Q: What is the target, and where does the binder sit?

A: The target is a plasmid stabilization system protein from Actinomycetes. The binder, a nanobody, is modelled on a mostly helical site that mixes hydrophobic and acidic side chains.

Q: The target sequence is: MNWHVSRSPHTIDAILGLPVEAQLALLDLIEALEVDPYAVSEPYGIDDKITRQASFGEHGLLVMLVNPLTSRITPLSFMWTG

The starting nanobody is: EVQLVESGGGLVQPGGSLTLSCAASGFTFSTSTSAWYRQAPGKKRELVAGITRRVITVYMDSVKGRFTISRDNAKNSVYLQMNSLRAEDTAVYYCAAYERFSNPIVEYWGQGTLVTVSS

How should I read the comparisons?

A: All structures and effects on binding are computed, not measured. Each design is compared with the reference, the best design so far. Numbering is sequential along each chain, not an antibody scheme.

Q: What does Gly50Leu do in the binder's CDR2?

A: Gly50 just grazes target Leu24. With leucine, predicted affinity decreases sharply, and no reliable pose emerges. There is probably too little room for a large side chain here.

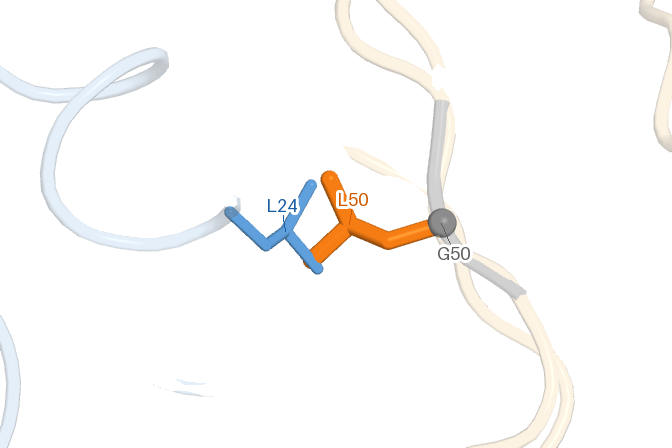
Gly50Leu beside target Leu24, with the old residue in gray, the new in orange and the target in blue. The close-ups each come from a single predicted structure, whose polar contacts are dashed; only those that persist from model to model count as bonds in the text.

Q: What about Ser102Gly with Asn103Arg?

A: Neither original CDR3 residue has a steady target contact. This design is a better predicted binder and becomes the reference. Gly102 makes no lasting contact, Arg103 brushes target Ser55, and binder Phe101 leaves target Ala32. These contacts hardly explain the gain. Glycine's flexibility or a positive charge near an acidic site might help, but the changes are not separated.

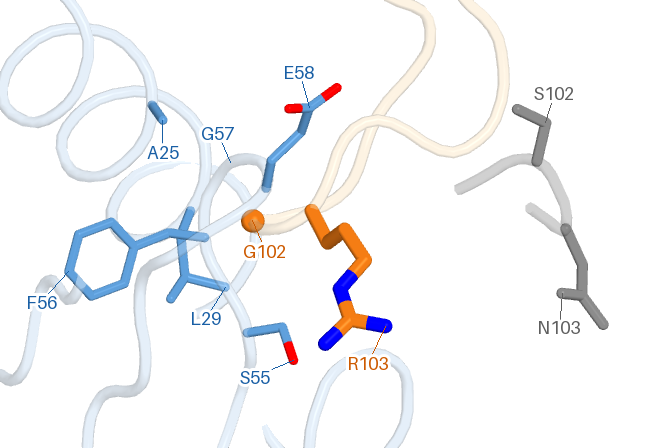
Ser102Gly and Asn103Arg, with target Leu29, Ser55 and Glu58.

Q: And Arg54His with Arg103Asn?

A: In CDR2, Arg54 rests against target Glu31, hydrogen-bonds to it through its own backbone, and forms a salt bridge with Glu34. Arg103 only skims target Ser55. The design scores far below the reference. His54 still packs and hydrogen-bonds with Glu31, but the salt bridge goes, Asn103 has no steady partner, and nearby contacts rearrange. Losing positive charge at either position is a plausible cause.

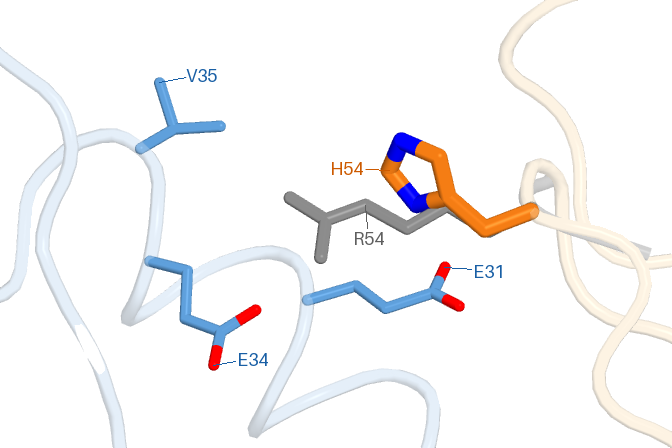
Arg54His, with target Glu31, Glu34 and Val35.

Q: How does Ile51Leu fare?

A: Ile51, in CDR2, lightly touches target Leu24. Predicted affinity is about unchanged, so the reference keeps isoleucine. Leucine makes the same faint contact, which may explain the tolerance. Binder Arg53 gains a salt bridge to target Asp28, with no evident benefit.

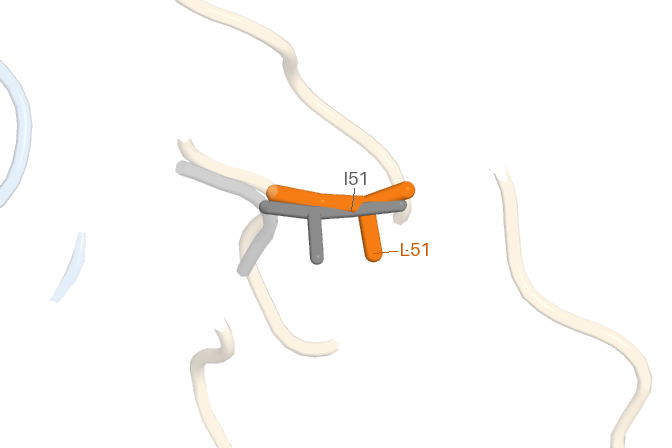
Ile51Leu in the binder.

Q: What happens with Tyr98Phe?

A: Tyr98, in CDR3, lies against target Asp28 in the starting design but has no steady contact in the reference. The predicted effect is neutral, and tyrosine stays. Phe98 also lacks a lasting contact, while binder Arg103 gains a hydrogen bond to the backbone of target Ala39. The tyrosine hydroxyl appears dispensable.

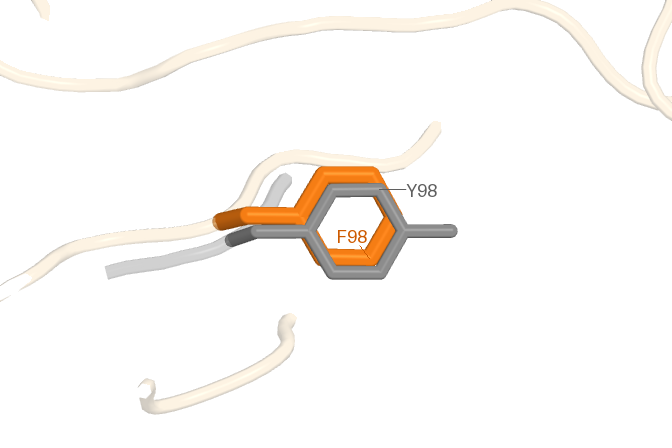
Tyr98Phe in the binder.

Q: What about Gly50Ser with Gly102Phe?

A: Gly50 sits at the edge of target Leu24, and Gly102 has no regular partner. This is a much poorer predicted binder, with no dependable pose. Even serine may crowd position 50, or phenylalanine may disturb CDR3; the pair cannot tell us which.

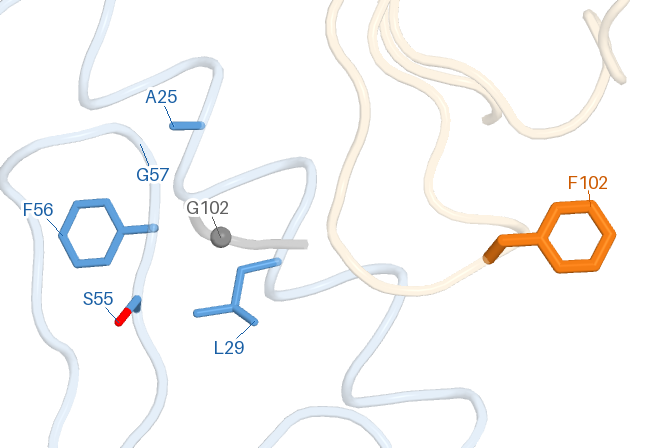
Gly102Phe, with target Ala25, Leu29 and Phe56.

Q: And Arg53Tyr with Val58Leu, both in CDR2?

A: Arg53 leans on target Glu31 and hydrogen-bonds to its backbone, while Val58 nestles against target Val20 and Leu24. Predicted affinity decreases greatly, and the binder's placement becomes uncertain. Tyrosine removes a charge beside acidic residues, and leucine enlarges and reshapes a hydrophobic contact. Either could be responsible.

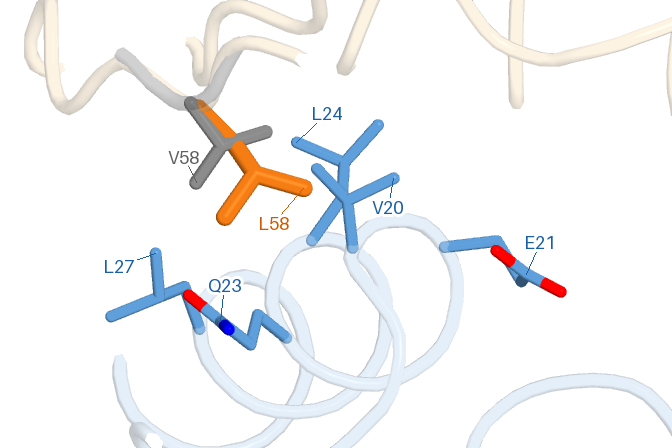
Val58Leu, with target Val20, Leu24 and Leu27.

Q: What does Ser34Ala do?

A: Ser34, in CDR1, makes marginal contact with target Leu24. Predicted affinity increases, so Ala34 joins Gly102 and Arg103 in the new reference. Alanine's own contact is just as faint, but the binder's framework residue Leu47 now packs against Leu24. The benefit may be indirect, with removal of the hydroxyl letting the binder settle more snugly.

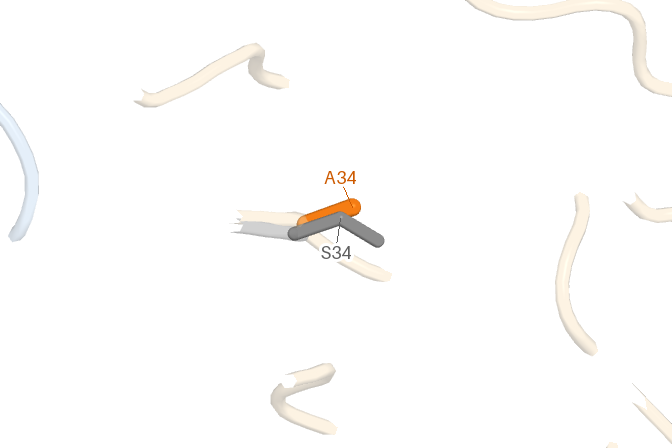
Ser34Ala in the binder.

Q: How about Thr33Ala with Tyr98Lys?

A: Thr33, in CDR1, fits against target Leu24 and Asp28 and hydrogen-bonds to the latter; Tyr98 has no stable contact. The predicted effect is strongly negative. Ala33 keeps only the Asp28 packing, Lys98 grazes target Asp28 and Gly57, and binder Leu47 loses Leu24. Losing threonine's interactions is a likely cost, though the lysine may contribute.

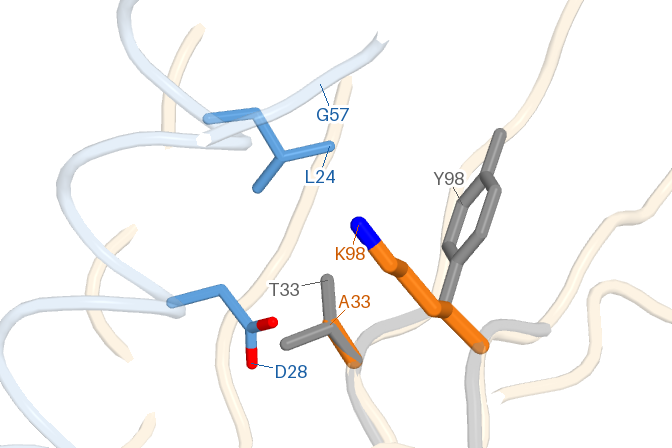
Thr33Ala and Tyr98Lys, with target Leu24, Asp28 and Gly57.

Q: What comes of Val58Phe with Gly102Leu?

A: Val58 covers target Val20 and Leu24, and in this reference Gly102 brushes target Ala39 and Val40. The design scores far below the reference and has no trustworthy pose. Both changes add bulk, so crowding at either position is plausible. A hydrophobic side chain still has to fit the available space.

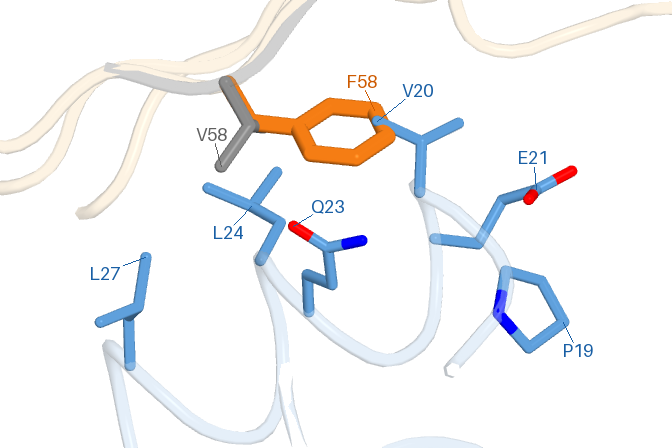
Val58Phe, with target Val20, Gln23 and Leu24.

Q: And Gly50Tyr with Tyr59Met?

A: These CDR2 residues touch the target only lightly, Gly50 at Leu24 and Tyr59 at Val20. Predicted affinity decreases steeply, leaving no clear pose. As with leucine and serine, a lack of room at position 50 would fit, although the methionine's share is unknown.

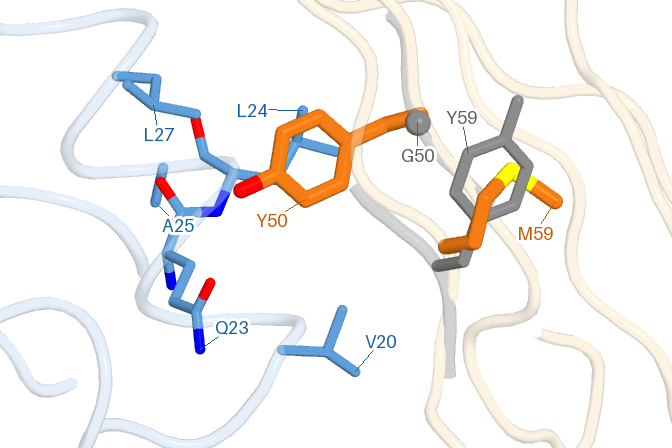
Gly50Tyr and Tyr59Met, with target Val20, Leu24 and Leu27.

Q: What does Gly102Arg do?

A: Gly102 lies just within reach of target Ala39 and Val40. Arginine makes a far poorer predicted binder. The pose shifts, and Arg102 finds no steady partner. The loop probably needs a small residue here, which also fits the phenylalanine and leucine designs. Extra positive charge does not automatically suit an acidic site.

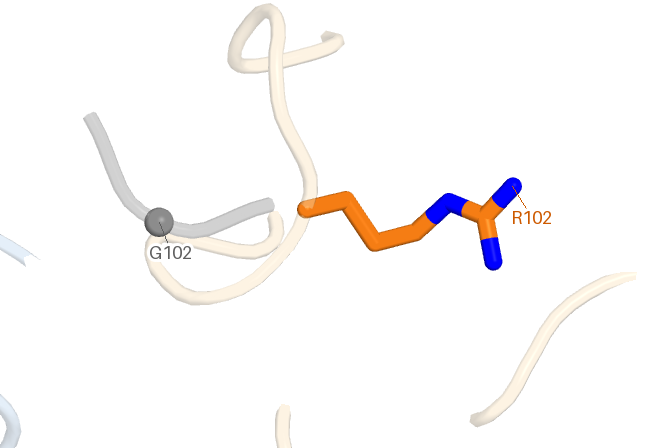
Gly102Arg in the binder.

Q: How does Thr33Arg fare?

A: Thr33 packs against target Leu24 and Asp28, with its hydrogen bond to Asp28. The change has a large negative predicted effect. Yet Arg33 contacts target Leu24, Ala25 and Asp28, forming a salt bridge with the last. Binder Tyr37 also gains a hydrogen bond to target Glu21, and binder Arg103 to the backbone of target Ser41. The contacts do not explain the loss; fitting a long, charged side chain into threonine's space may cost more than they return.

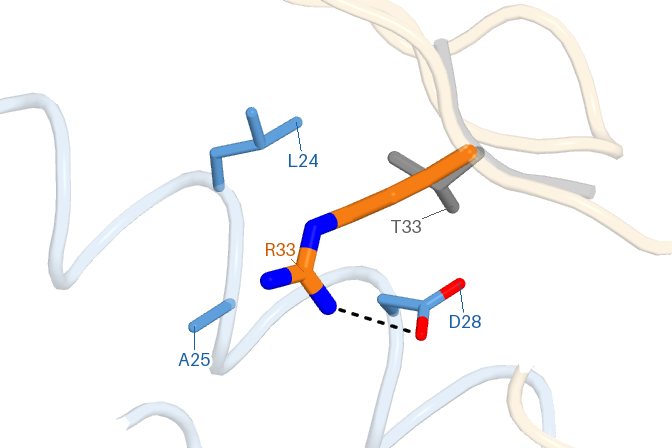
Thr33Arg, with target Leu24, Ala25 and Asp28.

Q: What about Thr33Ser with Arg100Gly?

A: Both original residues engage target Asp28, Thr33 by a hydrogen bond and CDR3's Arg100 by a salt bridge. They also rest on target Leu24 and Ala32, respectively. Predicted affinity decreases markedly. Ser33 only skims Asp28, and Gly100 has no lasting contact. Binder Phe101 picks up Ala32, but Leu47 loses target Leu24 and Arg103 loses target Val40. A looser hold on Asp28 probably matters, through either change or both.

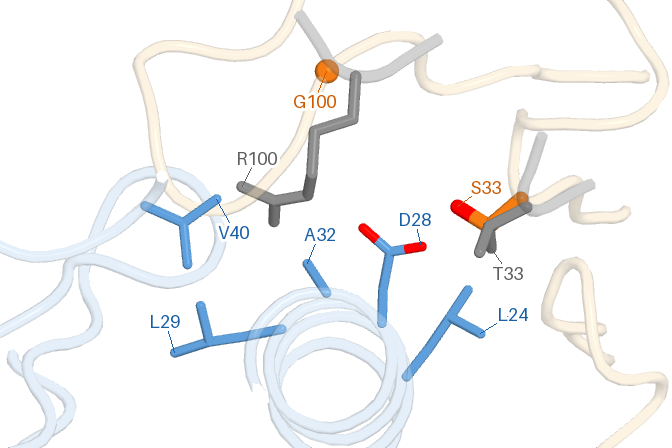
Thr33Ser and Arg100Gly, with target Leu24, Asp28 and Ala32.

Q: And Thr52Tyr with Arg54Tyr?

A: In CDR2, Thr52 sits against target Leu27 and Glu31 and hydrogen-bonds to Glu31, while Arg54 holds target Glu31 and Glu34. The pair scores far below the reference, and the binder cannot be placed with confidence. The rings may crowd the helix, and tyrosine cannot replace arginine's salt bridge.

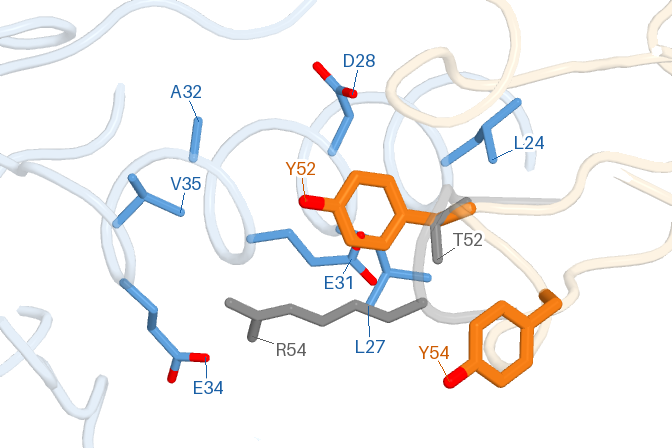
Thr52Tyr and Arg54Tyr, with target Leu27, Glu31 and Glu34.

Q: What happens with Val58Asn and Arg103Tyr?

A: Val58 meets target Val20 and Leu24. In this reference, Arg103 lies along target Val40 and forms a salt bridge with Glu42. The result is a much poorer predicted binder with no settled pose. A polar amide on a hydrophobic patch, the lost charge, or both could explain it.

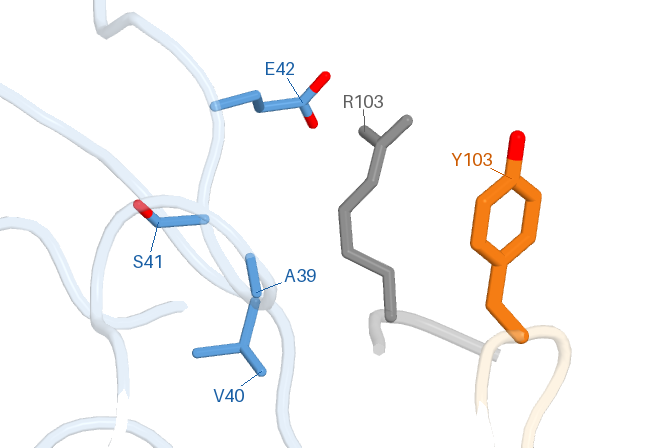
Arg103Tyr, with target Ala39, Val40, Ser41 and Glu42.

Q: Which design is best overall?

A: The one carrying Ser34Ala, Ser102Gly and Asn103Arg. It scores far above the start, and its interface is predicted with confidence.

Its sequence is: EVQLVESGGGLVQPGGSLTLSCAASGFTFSTSTAAWYRQAPGKKRELVAGITRRVITVYMDSVKGRFTISRDNAKNSVYLQMNSLRAEDTAVYYCAAYERFGRPIVEYWGQGTLVTVSS

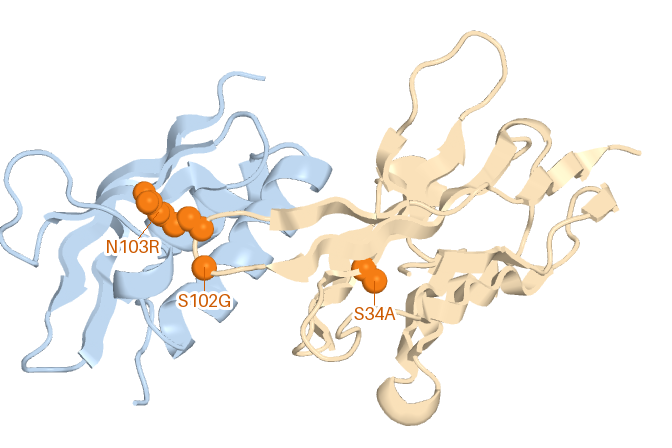
The whole final complex, with the target pale blue, the binder pale orange and side chains that differ from the start as orange spheres.

Q: What does this target want from a binder?

A: The predictions favor closely fitted hydrophobic side chains, binder Leu47, Ile56 and Val58, over the patch formed by target Val20, Leu24 and Leu27. Beside them, Thr33 and Thr52 combine compact packing with hydrogen bonds to target Asp28 and Glu31. Binder Arg54, Arg100 and Arg103 supply positive charge for target Glu34, Asp28 and Glu42, respectively. Most of these roles rest on modelled contacts and paired changes, so their individual weights are uncertain.

The predictions also favor small residues where the binder makes little contact: alanine at 34 and glycine at 50 and 102. Conservative changes at 51 and 98 are tolerated. Single changes argue against bulk at 50 and against arginine at 33 or 102, while paired changes caution against trimming Thr33, making Val58 larger or polar, or removing the arginines that meet the target's acidic residues.